How does a binder take hold of a surface where greasy side chains lie among charged and polar ones? Burying the first kind pays, while burying the second costs them their water. That is the problem posed by this site on a bacterial DUF507 family protein, formed by helices and a connecting loop.

The target sequence is: MKLSGIEIERMVRRVFDQLKSQNIMQFKESEDKAFRRAVELVQQEFDEEAKLDIEVNKMIEDLEKQNPNSFERYKMFPLIKRKLAKQKGIIL

The starting nanobody is: QLQLVESGGGLVQAGGSMRLSCAASRNILFLLMGWHRQAPGKQRELVAKILLELTDYADSVKGRFTISRDNTKNTVYLQMNSLKVEDTAVYYCAAWGLLSARTYWGQGTQVTVSS

In silico complex, binder last:
């Protein structure tokens, strides 16, 4: 799943507003610094998935180039992605 | 550098069952593994293939043969049931690496089905 930086900021802002309305958040520093760190962490998660997708596509391309008996890409991609993500500790 | 060693072949009566094994020298998790066979005077043909949860079979063996694997033992199996004389062939284990450019073949194991 790919989200723009603006979409990520909106998502995080909605979560922050919900937590504030429930009085369950405390900030050691400013709320703005906490918000920016949360956006940064969410962005890092999506960047890891994008790198994973590139790696999975490369693995499949290498297999398809050298093996006329490969399975269809649309079947291989989600299965390989899931197994590789688990191996790397990437949360999907 | 991947080595494949087949075992389990031999002589069996028609209607019988036999299980082939293919031990790999390295992890097989992301490998496309398969069994091929070559009968005398014929070209080598794909029998079954497996990648993760995906399996597929040649029409001539569907319903009778089952490919499976044990990743902890780096081993692929071919369970052959309801064997026919026409299943007589040398059976080869093959692997194609998602991280490798080469096809790897085992030495082959003879399966002979007698009437």
């Amino acid at each position: 799943m790919k989200l723009s930086g603006i979409e990520i900021e909106r998502m995080v802002r909605r979560v922050f507003d919900q937590l504030k309305s429930q009085n369950i958040m405390q900030f050691k520093e400013s709320e703005d610094k906490a918000f920016r760190r949360a956006v940064e962490l969410v962005q890092q998660e999506f960047d890891e998935e994008a790198k994973l997708d590139i790696e999975v596509n490369k693995m499949i391309e290498d297999l398809e180039k050298q093996n006329p008996n490969s399975f269809e890409r649309y079947k291989m991609f989600p299965l390989i992605k899931r197994k590789l993500a688990k191996q790397k500790g990437i949360i999907l | 550098q991947l080595q494949l060693v087949e075992s389990g072949g031999g002589l069996v009566q028609a209607g019988g069952s036999m299980r082939l094994s293919c031990a790999a020298s390295r992890n097989i998790l992301f490998l496309l593994m398969g069994w091929h066979r070559q009968a005398p005077g014929k070209q080598r043909e794909l029998v079954a293939k497996i990648l993760l949860e995906l399996t597929d079979y040649a029409d001539s063996v569907k319903g009778r043969f089952t490919i499976s694997r044990d990743n902890t033992k780096n081993t692929v199996y071919l369970q052959m049931n309801s064997l026919k004389v026409e299943d007589t062939a040398v059976y080869y284990c093959a692997a194609w690496g998602l991280l490798s450019a080469r096809t790897y073949w085992g030495q082959g194991t003879q399966v002979t089905v007698s009437s």

All structures and outcomes here come from computation, with nothing measured by experiment. Numbering runs sequentially along each chain and follows no antibody scheme. Every change is made to the nanobody, starting from the best design so far, the incumbent.

What happens with threonine in place of Leu29, serine in place of Phe30 and lysine in place of Leu51? In CDR1, Leu29 grazes target Gln87, and Phe30 rests on target Met59, Ile80, Lys83 and Leu84. In CDR2, Leu51 meets target Phe71 and Met76. Predicted binding is greatly reduced, and no reliable pose emerges. Lost hydrophobic contact is the likely cause, though no single change can be blamed.

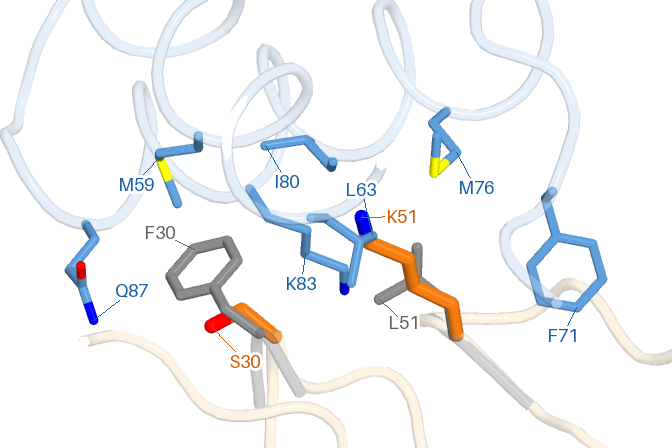
Serine in place of Phe30 and lysine in place of Leu51 near target Met59, Phe71 and Ile80, with old side chains gray, new ones orange and target residues blue. These views use one predicted model apiece and draw its polar contacts as dashes; the text goes by what most predictions agree on, which may be fewer bonds.

What about aspartate in place of Leu98, a CDR3 residue lying against target Met59 and Leu63? Predicted binding is improved, and this design becomes the incumbent. Asp98 makes a backbone hydrogen bond to target Gln66, which the binder's Trp96 now also touches, while binder Leu46 and Lys49 lose their packing against target Asn69. In this setting, a closer fit around Gln66 seems to outweigh the losses.

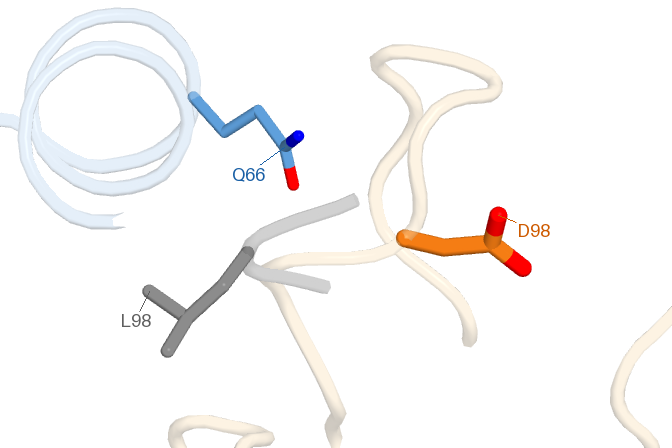
Aspartate in place of Leu98, beside target Gln66.

How does the neighboring position take aspartate in place of Gly97, whose backbone hydrogen-bonds to target Gln66? Predicted binding is sharply reduced, with no dependable placement. Beside the binder's Asp98, a second negative charge may unsettle this version of the loop.

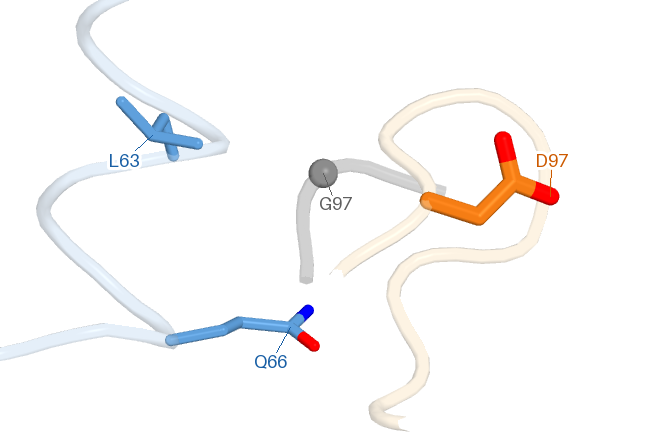
Aspartate in place of Gly97, near target Leu63 and Gln66.

What follows from arginine in place of Leu51, which sits against target Phe71 and Met76? Predicted binding is greatly reduced, and the pose is uncertain. An aromatic ring and a methionine probably offer a long, charged side chain too little in return for its lost water.

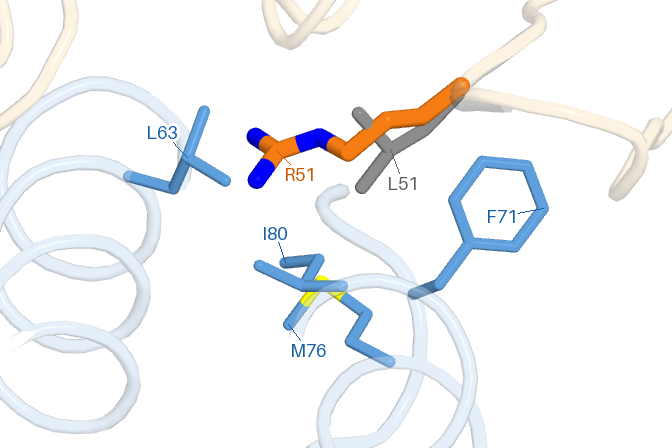
Arginine in place of Leu51, near target Phe71 and Met76.

And threonine in place of Leu32, where CDR1 meets Asn67, Ser70 and Phe71 of the target's loop? Here predicted binding is much reduced, without a trustworthy pose. Threonine is shorter and more polar, so it may fail to cover Phe71.

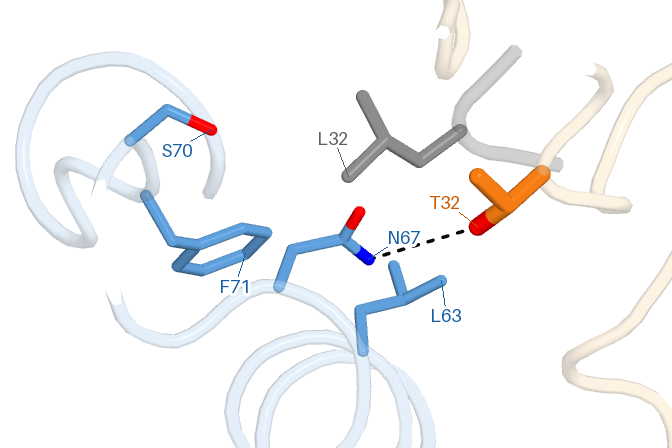
Threonine in place of Leu32, near target Asn67, Ser70 and Phe71.

What does isoleucine do in place of Leu54, which spans target Phe71, Lys75, Met76 and Leu79 from CDR2? Predicted binding is reduced. Isoleucine keeps Phe71 and Leu79 but lets go of Lys75 and Met76. Since the two side chains are isomers, the position of the branch appears to matter.

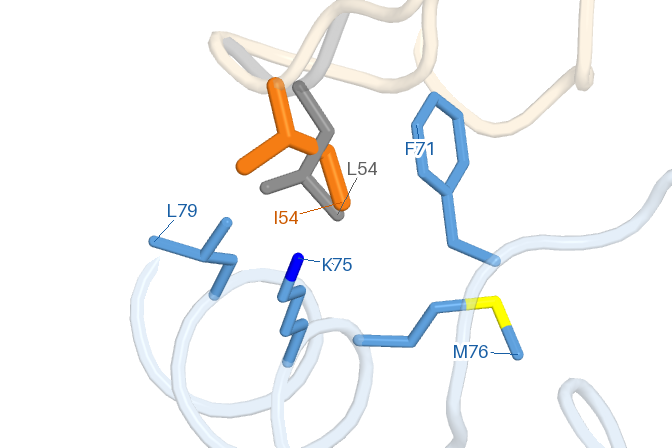
Isoleucine in place of Leu54, with target Phe71, Lys75, Met76 and Leu79.

How does a design fare with phenylalanine in place of Leu51, arginine in place of Trp96 and leucine in place of Asp98? On the target, Leu51 touches Phe71 and Met76, Trp96 touches Gln66 and Asn67, and Asp98 bonds through its backbone to Gln66. Predicted binding is greatly reduced, leaving no credible pose. Crowding at 51 or the new charge at 96 could be responsible.

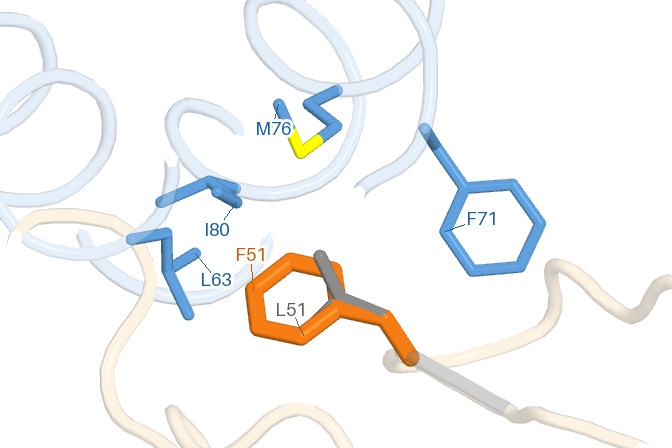
Phenylalanine in place of Leu51, near target Phe71 and Met76.

What of phenylalanine in place of Leu32, valine in place of Leu99 and glutamine in place of Arg102? Leu32 lies against target Asn67, Ser70 and Phe71, while the other two only brush target Asp62 and Gln66, respectively. Predicted binding is strongly reduced, and the complex is poorly defined. The ring may be too bulky at 32, but its effect is not isolated.

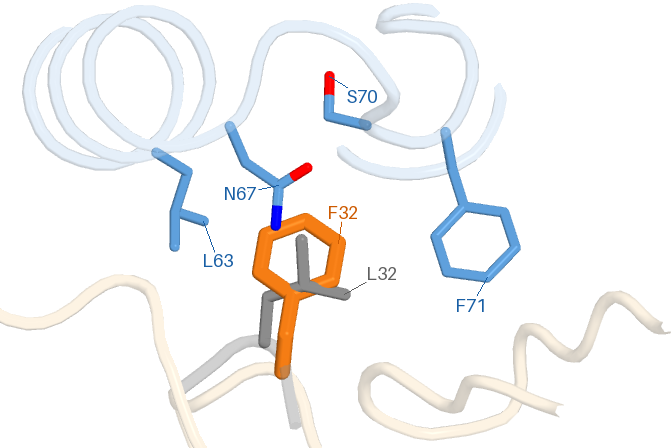
Phenylalanine in place of Leu32, near target Asn67, Ser70 and Phe71.

How do target Phe71 and Met76 receive isoleucine in place of Leu51, their present partner? Predicted binding is essentially unchanged, so the incumbent stays. Both contacts survive, suggesting that a similar aliphatic side chain can serve in this design.

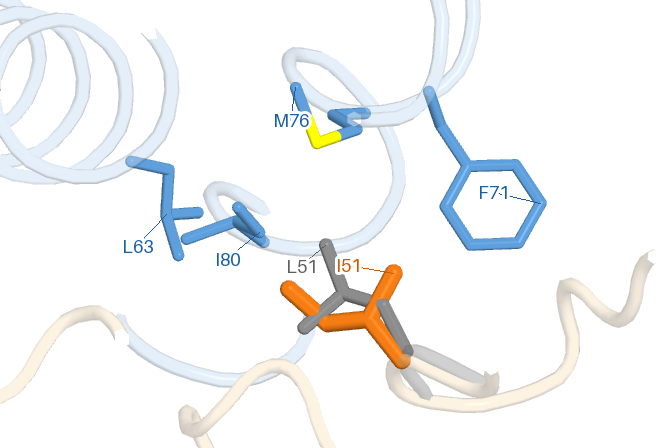
Isoleucine in place of Leu51, near target Phe71 and Met76.

What comes of phenylalanine in place of Leu29, leucine in place of Phe30 and isoleucine in place of Leu54? Leu29 now touches target Lys83; Phe30 touches target Met59, Ile80, Lys83, Leu84 and Gln87; and Leu54 covers target Phe71, Lys75, Met76 and Leu79. Predicted binding is greatly reduced, with no settled pose. Ile54 costs less on its own, so the CDR1 changes probably add to the harm.

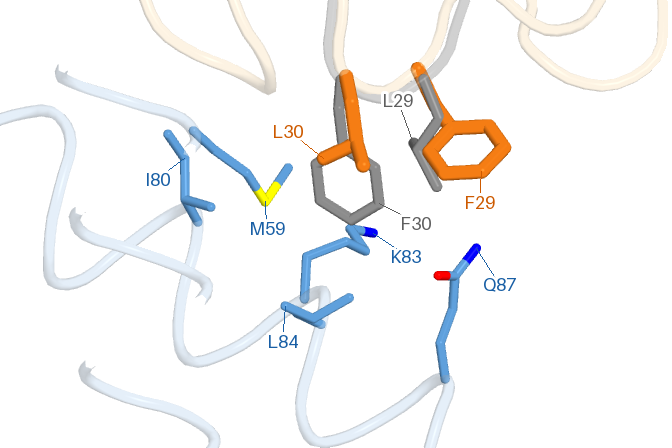
Leucine in place of Phe30 and phenylalanine in place of Leu29, near target Met59, Lys83 and Gln87.

What is the effect of tyrosine in place of Phe30, amid target Met59, Ile80, Lys83, Leu84 and Gln87? Predicted binding is sharply reduced. Tyrosine retains only Met59, and the binder's Leu29 comes away from target Lys83. The added hydroxyl may find neither room nor a partner, displacing the ring.

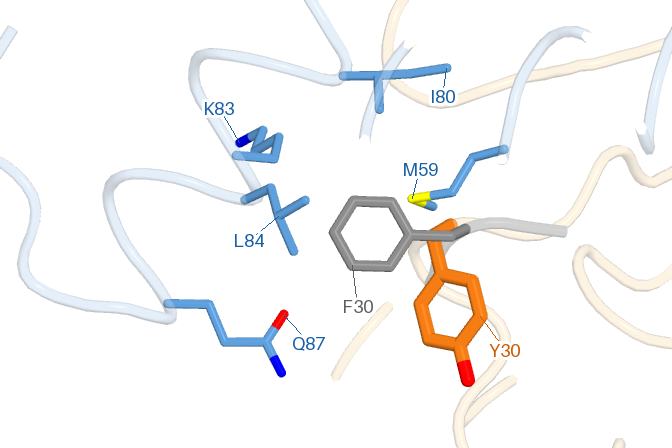
Tyrosine in place of Phe30, with target Met59, Ile80, Lys83 and Leu84.

What about isoleucine in place of Leu99, valine in place of Ala101 and lysine in place of Arg102? The first of these CDR3 residues skims target Asp62, and the others skim target Gln66. Predicted binding is greatly reduced, and no pose is convincing. Such faint contacts do not explain so large an effect.

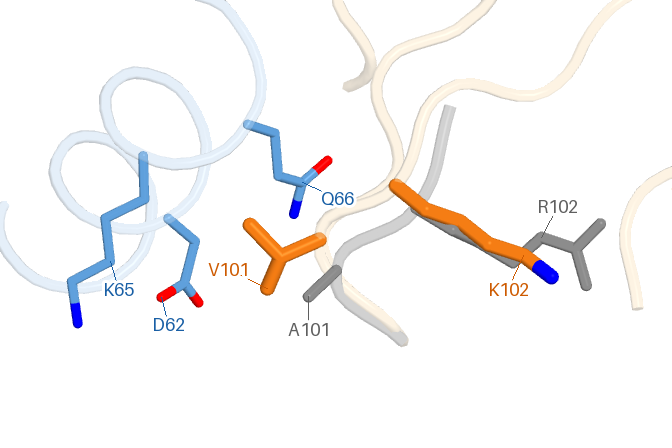
Valine in place of Ala101 and lysine in place of Arg102, near target Asp62, Lys65 and Gln66.

What happens with tyrosine in place of Trp96, aspartate in place of Gly97 and leucine in place of Asp98? Trp96 rests on target Gln66 and Asn67, and the other two make backbone hydrogen bonds to Gln66. Predicted binding is greatly improved, and all three changes pass into the new incumbent.

Tyr96 hydrogen-bonds to the backbone of target Asp62 and Leu63 while lying against Leu63, Gln66 and Asn67. Asp97 has no lasting target contact, and Leu98 covers target Met59, Leu63 and Ile80. Elsewhere, binder Lys49 gains packing and a hydrogen bond to the backbone at target Ser70, and binder Ala101 gains a backbone hydrogen bond to target Gln66. Binder Phe30 releases target Met59 and Ile80, and binder Leu32 releases target Ser70. CDR3 seems to combine polar anchoring with hydrophobic cover, though no single change can claim the credit. Asp97, harmful alone, may be acceptable once its neighbor is uncharged.

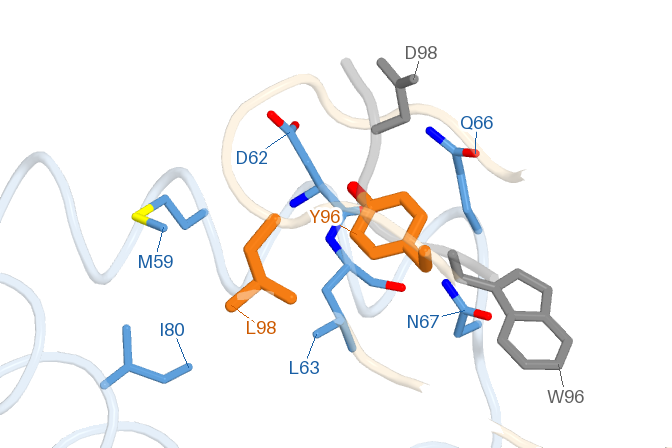
Tyrosine in place of Trp96 and leucine in place of Asp98, with target Met59, Asp62, Leu63, Gln66 and Ile80.

What does lysine do in place of Leu52, a CDR2 residue set against target Leu79, Ile80 and Lys83? Predicted binding is much reduced, with no reliable placement. The likely trouble is a positive charge beside both hydrophobic side chains and the target's own lysine.

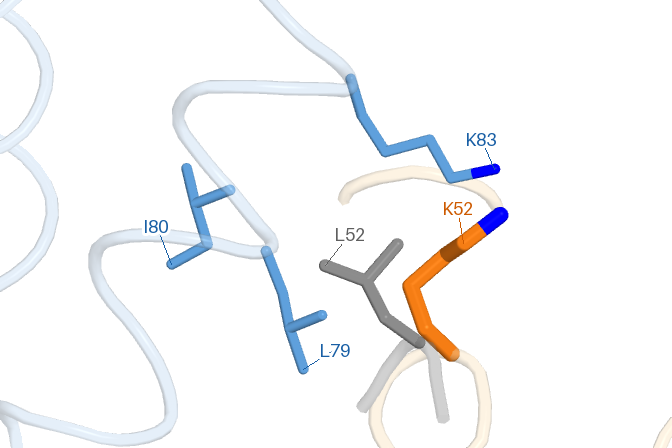
Lysine in place of Leu52, near target Leu79, Ile80 and Lys83.

And alanine in place of Asp56, which leans on target Phe71? Predicted binding is greatly reduced, and the pose is in doubt. That contact alone hardly explains it; the aspartate may also help organize CDR2.

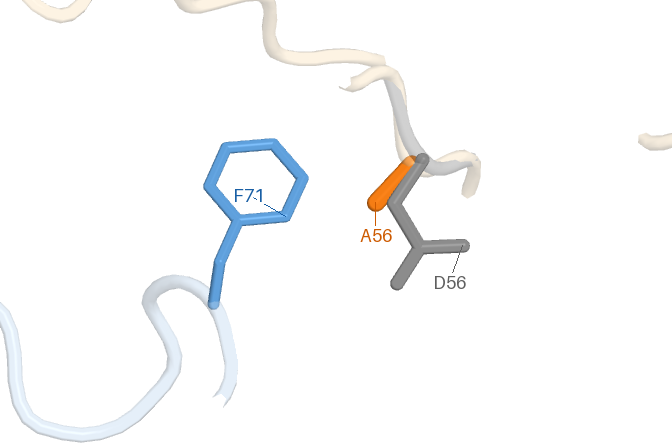
Alanine in place of Asp56, beside target Phe71.

How does this incumbent respond to isoleucine in place of Leu51, still in touch with target Phe71 and Met76? This time predicted binding is reduced. Isoleucine holds Phe71 but loses Met76, so the adjusted interface may leave less freedom to accommodate its shape.

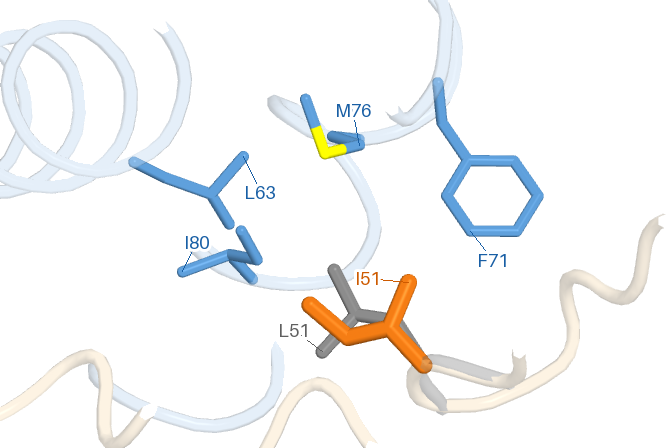
Isoleucine in place of Leu51, among target Leu63, Phe71, Met76 and Ile80.

What follows from valine in place of Leu52, asparagine in place of Asp56 and tryptophan in place of Tyr96? Leu52 meets target Leu79, Ile80 and Lys83, Asp56 meets target Phe71, and Tyr96 bonds to the target backbone at Asp62 and Leu63. Predicted binding is strongly reduced, and no clear pose appears. Losing the tyrosine hydroxyl and shortening residue 52 are plausible causes, but the changes cannot be separated.

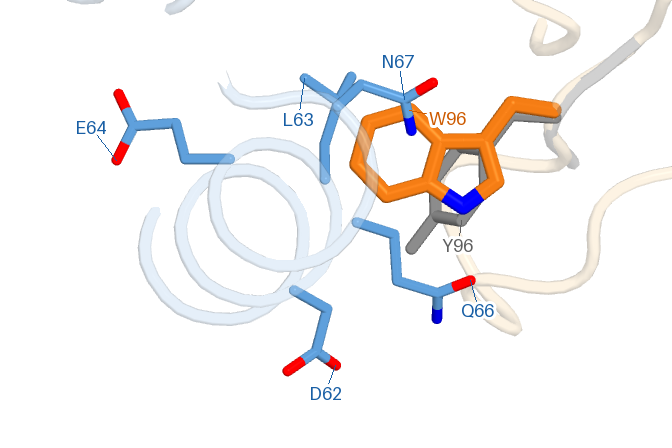
Tryptophan in place of Tyr96, near target Asp62, Leu63, Gln66 and Asn67.

What of asparagine in place of Lys49, which bonds to the backbone of target Asn69 and Ser70 and lies along Ser70 and Phe71? Predicted binding is greatly reduced. The nanobody shifts, with Asn49 bonding to the backbone of target Gln26 and touching Phe27, and binder Tyr96 loses its bond to target Leu63. Asparagine is probably too short to hold the target's loop as lysine does.

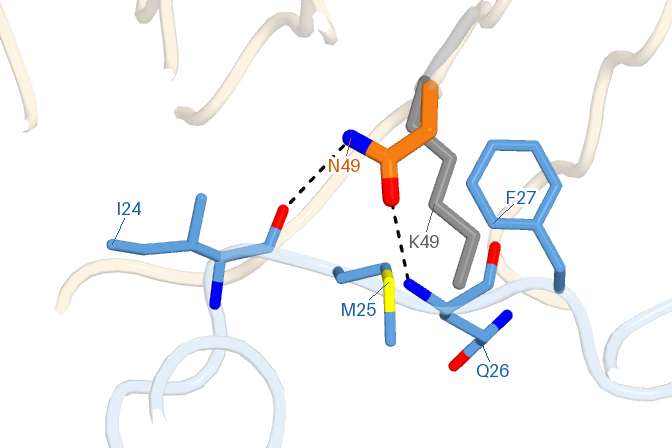
Asparagine in place of Lys49, near target Gln26 and Phe27.

How does a design fare with leucine in place of Phe30, alanine in place of Thr55 and phenylalanine in place of Tyr96? Phe30 rests on target Lys83 and Leu84, Thr55 grazes target Phe71, and Tyr96 bonds to target Asp62 and Leu63. Predicted binding is sharply reduced, and the nanobody sits elsewhere. Leu30 meets target Met11, Ala55 brushes target Met25 and Lys28, and Phe96 skims target Gln22 and Ile24. The missing hydroxyl may contribute, though it is not tested alone.

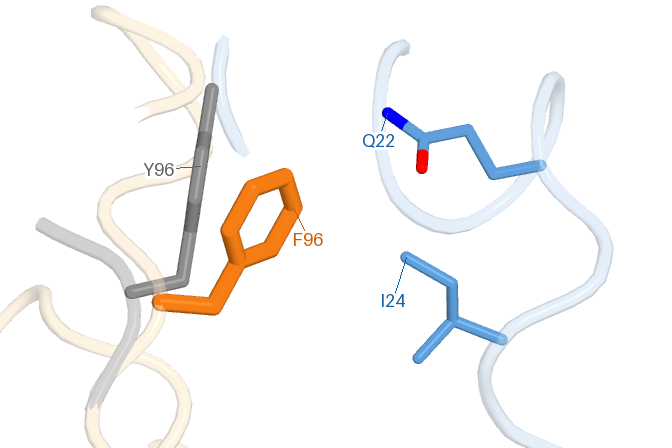
Phenylalanine in place of Tyr96, near target Gln22 and Ile24.

The best design overall has tyrosine in place of Trp96 and aspartate in place of Gly97, with the original Leu98 restored. Its modelled interface is confident, and predicted binding is greatly improved over the start.

Its sequence is: QLQLVESGGGLVQAGGSMRLSCAASRNILFLLMGWHRQAPGKQRELVAKILLELTDYADSVKGRFTISRDNTKNTVYLQMNSLKVEDTAVYYCAAYDLLSARTYWGQGTQVTVSS

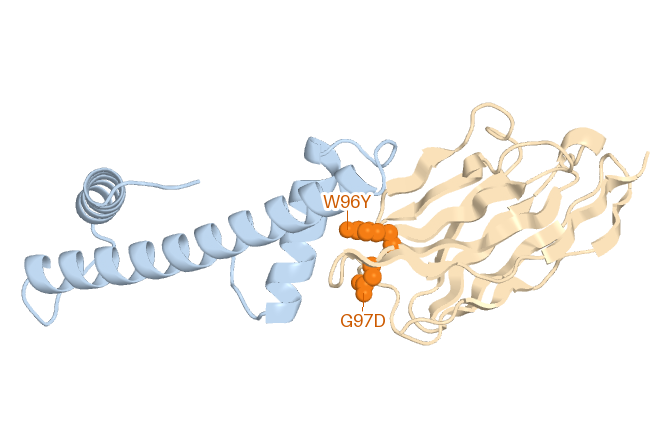
The whole final complex, with the target pale blue, the binder pale orange and the side chains that differ from the start as orange spheres.

What, then, does this target want? The predictions favor a closely fitted hydrophobic center. Binder leucines at 32, 51 and 54 surround target Phe71, leucines at 52 and 98 cover the target's helices around Met59, Leu63, Leu79 and Ile80, and phenylalanine at 30 lies on target Lys83 and Leu84. Around that center they favor polar groups that reach the target's backbone: lysine at 49 for Asn69 and Ser70, and tyrosine at 96, in company with the binder's Asp97 and Leu98, for Asp62 and Leu63. Aspartate at 56 is also worth keeping.

They disfavor positive charge at binder positions 51 and 52, tyrosine at 30, threonine at 32, asparagine at 49 and aspartates at both 97 and 98. Even isoleucine fits less well than leucine at 54 and at best matches it at 51, so the shape of a side chain needs as much attention as its polarity.